A nanobody against a pyridoxamine 5'-phosphate oxidase domain

The starting design was a nanobody set against a putative pyridoxamine 5'-phosphate oxidase domain from Gammaproteobacteria. It lay along the target helix spanning D8 to R16, with its CDR3 loop reaching toward the target's Y76 and I123. All structures and effects on binding described here are computed estimates, and none has been tested experimentally.

Target: MSEMLSIDRLRAESARFGTSPYLLTQGNDGRPHAVAVSIEWQGDRILTRTGTRSVANADARPLLSLLWPPIEAGGYSLIVDGDGCVIGSGADARISVTPTRGVLHRPDTSAASAARGCGSDCIPLLS

Starting design: EVQLVESGGGQVETGGSLRLSCQASGSTSSIRFMAWFRQRPGKEREFVATIDIIDDDTTYGSSVKGRFTISRDNAKSTVYLQMNSLKPEDTAVYYCYADMLKNDSWGQGTQVTVSS

Predicted complex (target, then binder):
């Protein structure tokens, strides 16, 4: 259990970032749709309630993401990719997200990053 | 390497209190935050509380908020979990966790048993 990437590590990070990420879904035209949501963990899944467009997108195209901005300037963003499943209907519809990948991401301007030819600092939490 | 040793577990009556300790040793300057998780009998491990080592910001799981308090001793690399108003449903193995960004560490766990 110790040094492996895990859902527990992802939950620990999510708790630190808080409950108000952005939900990213895919429309028919390929345009990303982004809305602020409130989330709740239920077991290994993330539940959120959102508007009809995000629900329709997730129903048609279940690959989606959640994005938490940095807690403080210069910090990491938390990015979770997952599979969405719509539960319920109408105004009571919710999206249940099963995480499949989680990373911490920030731009990286250090000399070490520049030497490796990349402009970002990515730390995997789940893959 | 960071090693974590929990202590303070035991048996307590409903309504009672217990204080868990977790001492970190090794490369402790690399720790970003520490946390407590618990695993109740027959259940998945669940998040209890976390504390940021730099600014002491804390976050709690909904089932323990208002009853449990996470804190730390700046001088000793020790994190505490004060558990008040204990219920039988709090019976679990409690695990200390430390996150060093590129890796993590878990303690071996300490048993807490809350009797009716």
């Amino acid at each position: 259990m110790s040094e492996m990437l895990s859902i527990d590590r992802l939950r620990a990070e999510s708790a630190r970032f808080g409950t108000s990420p952005y939900l990213l879904t895919q429309g028919n035209d390929g345009r990303p749709h982004a809305v602020a949501v409130s989330i709740e963990w239920q077991g290994d899944r993330i539940l959120t309630r959102t508007g009809t467009r995000s629900v329709a997108n997730a129903d048609a195209r279940p690959l989606l993401s959640l994005l938490w901005p940095p807690i403080e300037a210069g910090g990491y963003s938390l990015i979770v990719d997952g599979d969405g499943c719509v539960i319920g209907s109408g105004a009571d519809a919710r999206i249940s997200v099963t995480p499949t990948r989680g990373v911490l991401h920030r731009p990286d301007t250090s000399a070490a990053s520049a030497a490796r030819g990349c402009g970002s600092d990515c730390i995997p939490l789940l893959s | 390497e960071v090693q974590l040793v929990e202590s303070g577990g035991g048996q307590v009556e409903t309504g009672g209190s217990l204080r868990l300790s977790c001492q970190a040793s090794g490369s402790t300057s690399s720790i970003r935050f520490m946390a407590w998780f618990r695993q109740r009998p027959g259940k998945e491990r669940e998040f209890v509380a976390t504390i940021d080592i730099i600014d002491d910001d804390t976050t709690y799981g909904s089932s323990v908020k208002g009853r449990f308090t996470i804190s730390r001793d700046n001088a000793k690399s020790t994190v505490y979990l004060q558990m008040n108003s204990l219920k039988p449903e709090d019976t679990a193995v409690y695990y200390c966790y430390a996150d060093m960004l590129k890796n993590d560490s878990w303690g071996q766990g300490t048993q807490v048993t809350v009797s009716s």

Residues are numbered sequentially along each chain, without an antibody numbering scheme. The binder's framework residues F37, F47 and W106 covered the helix around D8, A12 and A15, while its R45 formed a salt bridge with the target's D8.

The first trial was L101→W in CDR3. The leucine had packed against the target's Y76 and I123 and made a backbone hydrogen bond with its R9. The replacement was predicted to disfavor complex formation. No reliable pose emerged, perhaps because the bulky indole fitted poorly there.

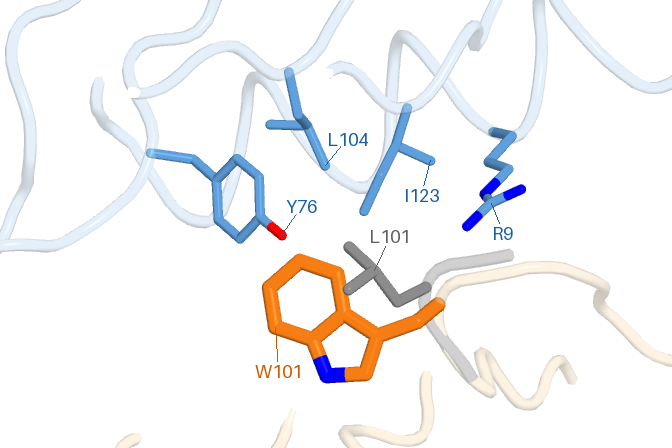
L101→W near the target's R9, Y76, L104 and I123, with the old side chain gray, the new one orange and target residues blue. Only one of the repeated predictions is pictured each time, with dashes for its possible hydrogen bonds; the text counts only contacts that most of the models share.

The next trial, L101→Y, put a tyrosine in place of the same leucine beside the target's Y76 and I123. Modeled engagement was severely impaired. Again the binder had no dependable placement, suggesting that leucine's shape suited these surroundings better than a flat ring did.

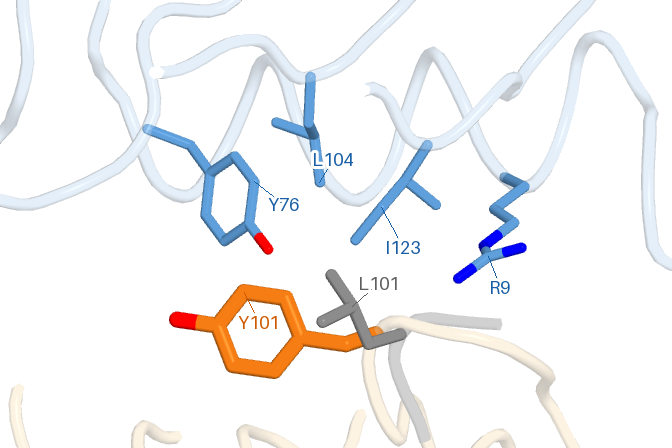
L101→Y beside the target's R9, Y76, L104 and I123.

R32→M changed a CDR1 arginine that had formed a salt bridge with the target's E13 while lying near its positive R9 and R16. This appeared highly detrimental to predicted binding. The pose became uncertain, so the pairing with E13 may have been worth more than the nearby repulsion cost.

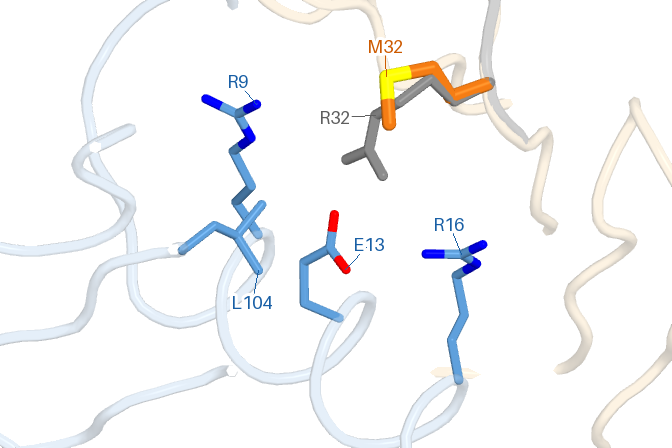
R32→M, laid onto the earlier design's pose, with the target's R9, E13, R16 and L104.

D57→R altered a CDR2 aspartate that had no consistent contact with the target. The variant was predicted to gain affinity and became the best design so far. The arginine packed against the target's I71, although the binder's R45 lost its backbone hydrogen bond with the target's R11. The longer side chain probably reached surface that aspartate could not.

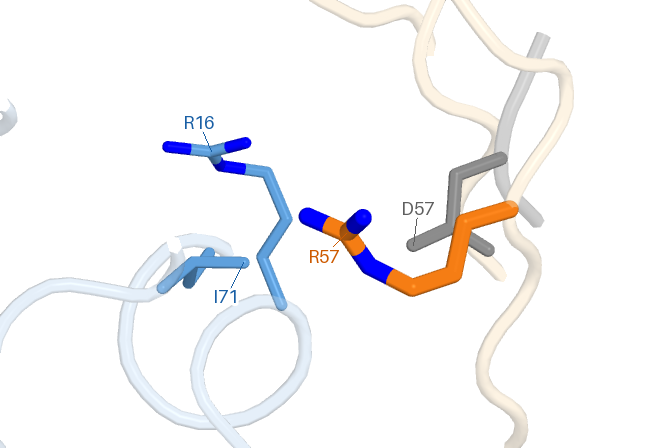
D57→R with the target's R16 and I71.

K102→R and N103→S came together in CDR3, where the lysine had rested on the target's I123 and the asparagine had grazed its R9. The complex was expected to form more readily, and both replacements were carried forward. R102 kept the I123 contact and added a salt bridge with the target's D121, S103 still only brushed R9, and the binder's R45 regained its hydrogen bond. The new bridge was a plausible cause, but the trial did not separate the replacements.

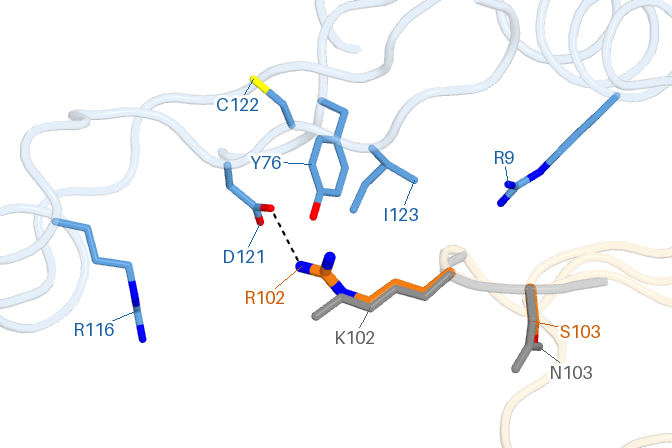
K102→R and N103→S with the target's R9, Y76, R116, D121, C122 and I123.

D104→E lengthened a CDR3 aspartate that had only skimmed the target's R9. In silico, affinity stayed about the same, and the aspartate was retained. The glutamate packed against the target's M4, apparently to little advantage.

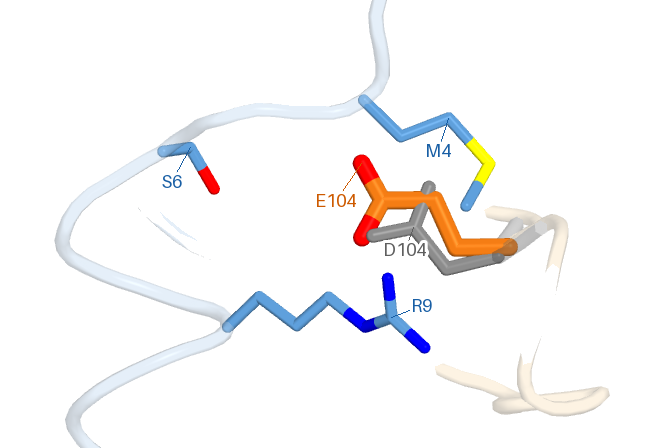
D104→E with the target's M4, S6 and R9.

D52→F replaced the CDR2 aspartate that had formed a salt bridge with the target's R16. It was predicted to disfavor complex formation strongly. No convincing pose remained, plausibly because a large neutral ring could not supply the arginine's counter-charge.

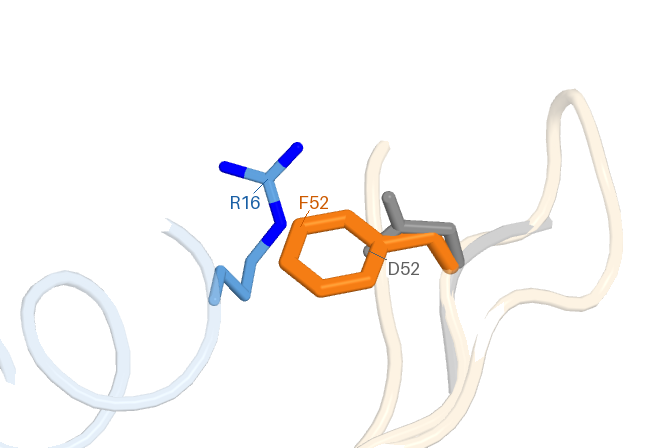
D52→F, laid onto the earlier design's pose, with the target's R16.

R102→N exchanged the binder arginine that had paired with the target's D121 and lain against I123. Predicted engagement was impaired. Asparagine made only glancing contact with the target's M4, R9 and I123, and presumably lacked both the reach and the charge for D121.

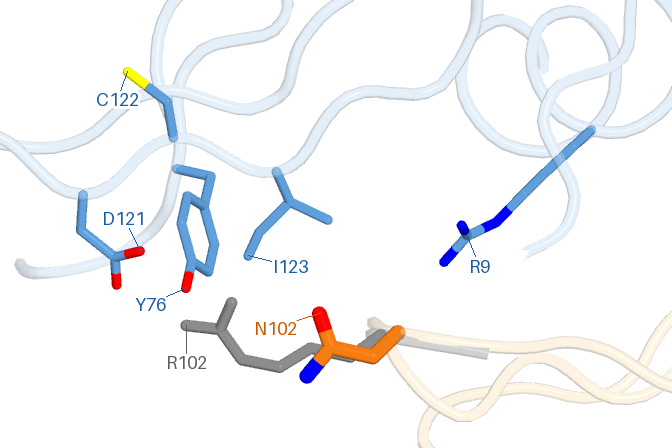
R102→N with the target's R9, Y76, D121, C122 and I123.

F33→L changed the CDR1 phenylalanine that had covered A12, E13 and R16 on the target helix. In the model, this appeared very harmful to binding. The binder could not be placed with confidence, suggesting that the broad ring provided packing that leucine could not match.

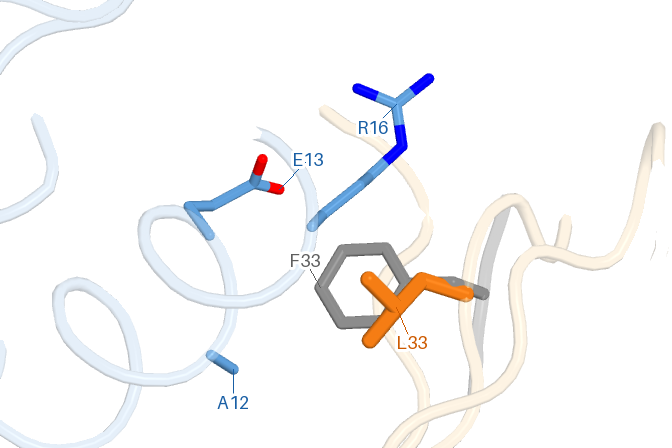
F33→L with the target's A12, E13 and R16.

R102→G removed the binder side chain that had engaged the target's D121 and I123. The variant was predicted to lose affinity. Glycine scarcely met the target's R9 and I123, and the binder's L101 lost its hydrogen bond with R9, though its D104 now packed there. The missing salt bridge and a looser loop may both have contributed.

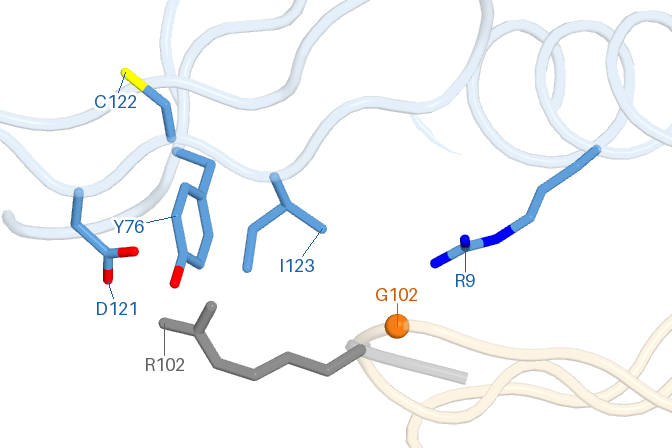
R102→G with the target's R9, Y76, D121, C122 and I123.

D52→Q and L101→V were tried together, changing the binder's partner for the target's R16 and its contact with Y76 and I123. The complex was expected to form far less readily. No trustworthy pose was found. Lost charge, a shorter hydrophobic side chain or both could have been responsible.

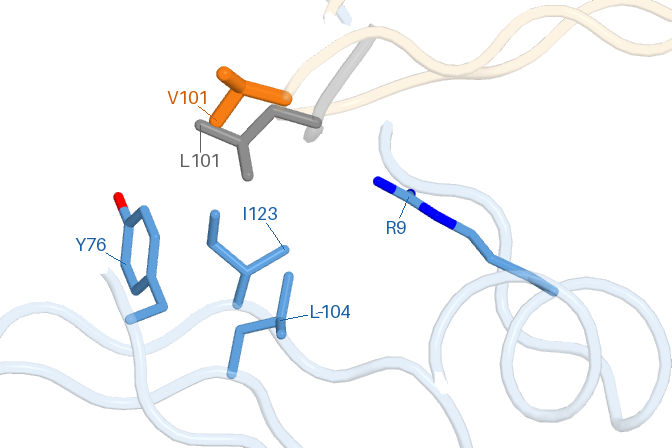
L101→V with the target's R9, Y76, L104 and I123.

D104→V returned to the binder aspartate at the fringe of the target's R9. In silico, it raised affinity greatly, giving a new best design so far. Valine packed against the target's E3 and R9. A compact nonpolar group probably suited the hydrocarbon portions of those side chains, and it also removed a negative charge near E3.

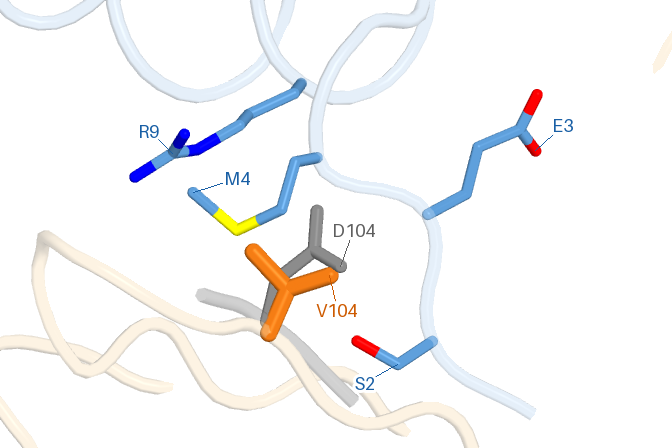
D104→V with the target's S2, E3, M4 and R9.

S103→D changed a binder serine that by then just brushed the target's M4. It was predicted to leave complex formation essentially unaffected, and serine stayed. Aspartate made the same marginal contact, consistent with a position at the edge of the interface.

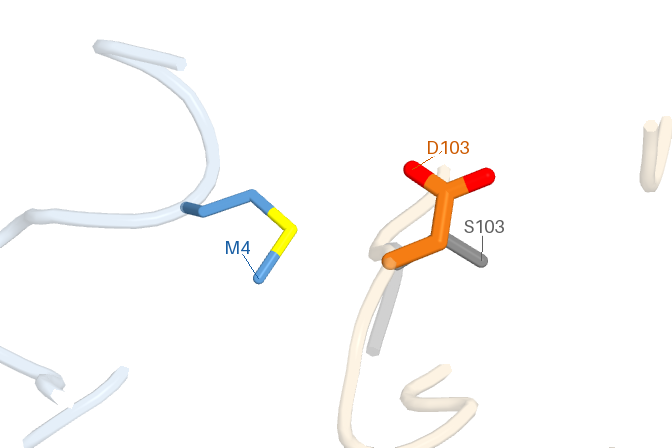
S103→D with the target's M4.

The following trial combined R57→Y and R102→P. The binder's R57 had by then formed a hydrogen bond to the backbone of the target's R16, while R102 held D121 and I123. Modeled engagement was impaired. Tyrosine hardly reached R16, and proline packed on the target's M4 and made a backbone hydrogen bond with R9. The binder's Y97 gained contact with R9, but its L101 lost the hydrogen bond there and its F47 left the target's A12. The new contacts apparently did not compensate, though neither replacement could be blamed alone.

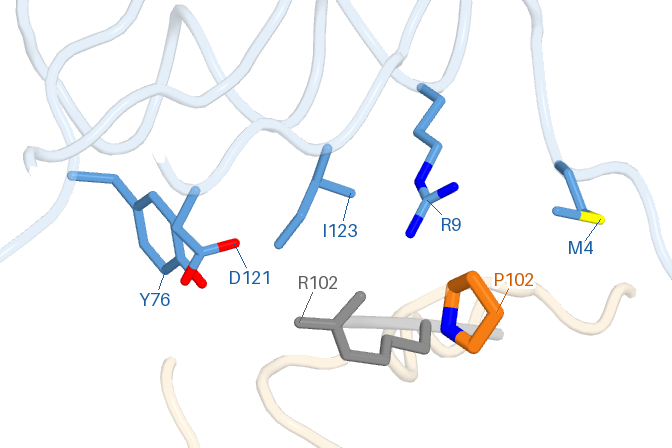
R102→P with the target's M4, R9, Y76, D121 and I123.

D52→E lengthened the binder's acidic partner for the target's R16. This appeared inconsequential for predicted binding and was not kept. Glutamate preserved the salt bridge and packed against R16, while the binder's T50 lost contact with that arginine and its D55 no longer lay near the target's E72. Charge seemed to matter more here than exact length.

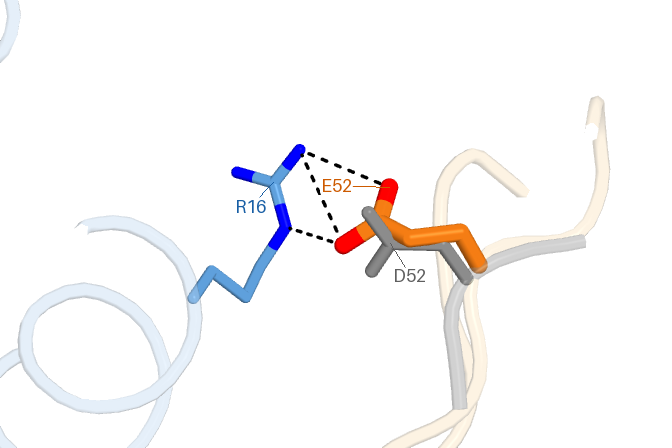
D52→E with the target's R16.

F33→M and L101→Y changed the binder's ring over the target's A12, E13 and R16 and its leucine against Y76 and I123. The variant was predicted to lose affinity. Methionine kept A12 and R16 but not E13. Tyrosine kept the leucine's contacts and added the target's L104, so a ring could be accommodated in this setting. However, the binder's R102 lost D121 and I123, and its T50 lost R16. Disturbed neighbors may explain the decline, but the replacements' shares were unclear.

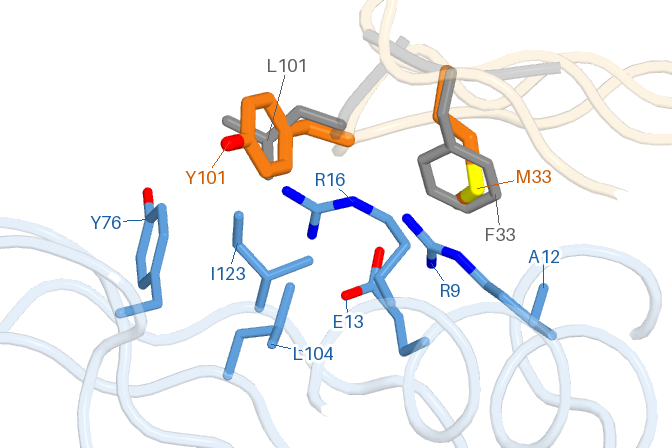
L101→Y and F33→M with the target's R9, A12, E13, R16, Y76, L104 and I123.

D99→E extended a CDR3 aspartate that had formed a salt bridge with the target's R9, close to its negative E13. The complex was expected to form much less readily. Glutamate kept the bridge, packed on R9 and remained near E13, while the binder's T50 lost R16 and its R32 was no longer near R9. These contacts did not explain so large a drop, although tight spacing was one possibility.

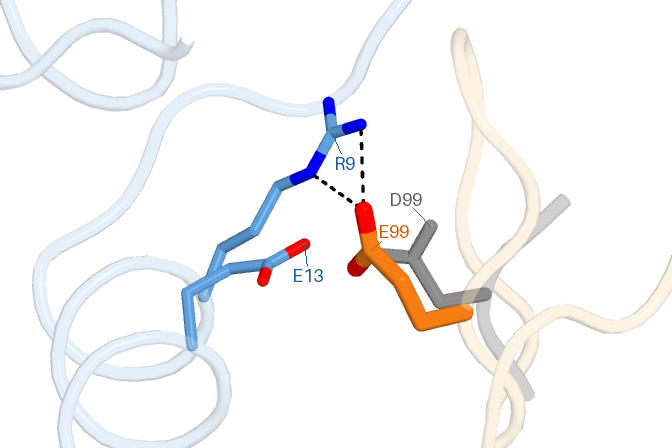
D99→E with the target's R9 and E13.

R32→E and V104→N replaced the binder's partner for the target's E13 and its valine against E3 and R9. In silico, the pair lowered affinity. Glutamate found no lasting contact, while asparagine hydrogen-bonded to the backbone of the target's E3 and packed on M4. Losing the salt bridge, the valine's packing or both may have been the cause.

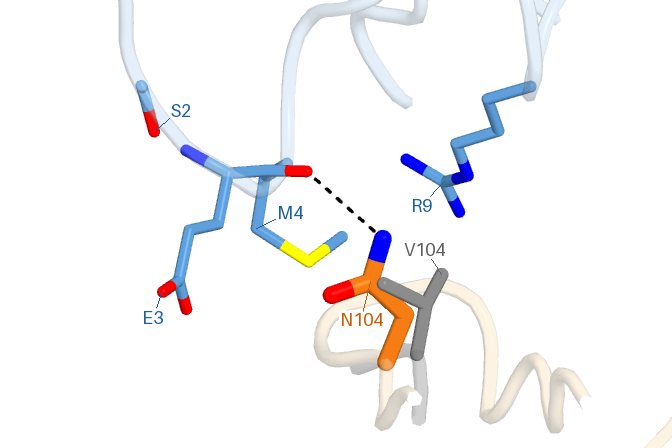
V104→N with the target's S2, E3, M4 and R9.

The best design overall carried D57→R, K102→R, N103→S and D104→V. Its predicted binding was far better than that of the starting design, and its interface was modeled with confidence.

Final design: EVQLVESGGGQVETGGSLRLSCQASGSTSSIRFMAWFRQRPGKEREFVATIDIIDDRTTYGSSVKGRFTISRDNAKSTVYLQMNSLKPEDTAVYYCYADMLRSVSWGQGTQVTVSS

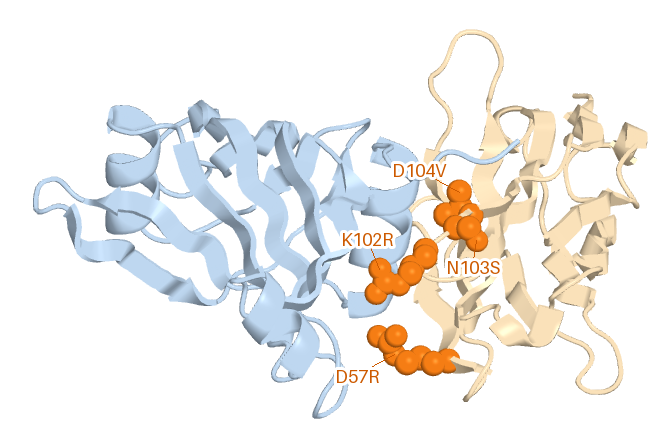
The whole final complex, with the target pale blue, the binder pale orange and side chains that differ from the start as orange spheres.

Taken together, the predictions favored a binder that covered the target helix and paired with its charges. That meant phenylalanine at binder position 33 over A12, E13 and R16, arginine at 32 for E13, either acidic residue at 52 for R16, and specifically aspartate at 99 for R9. The framework contacts along the helix persisted but were never varied.

Around the helix, the predictions favored leucine at binder position 101 against the target's Y76 and I123, arginine at 102 for D121 and I123, compact nonpolar valine at 104 against E3 and R9, and arginine at 57 near the R16 backbone. Position 103 accepted serine or aspartate. The changes to avoid were removing the charges at 32, 52 or 102, lengthening 99, giving up the ring at 33 and placing an aromatic side chain at 101.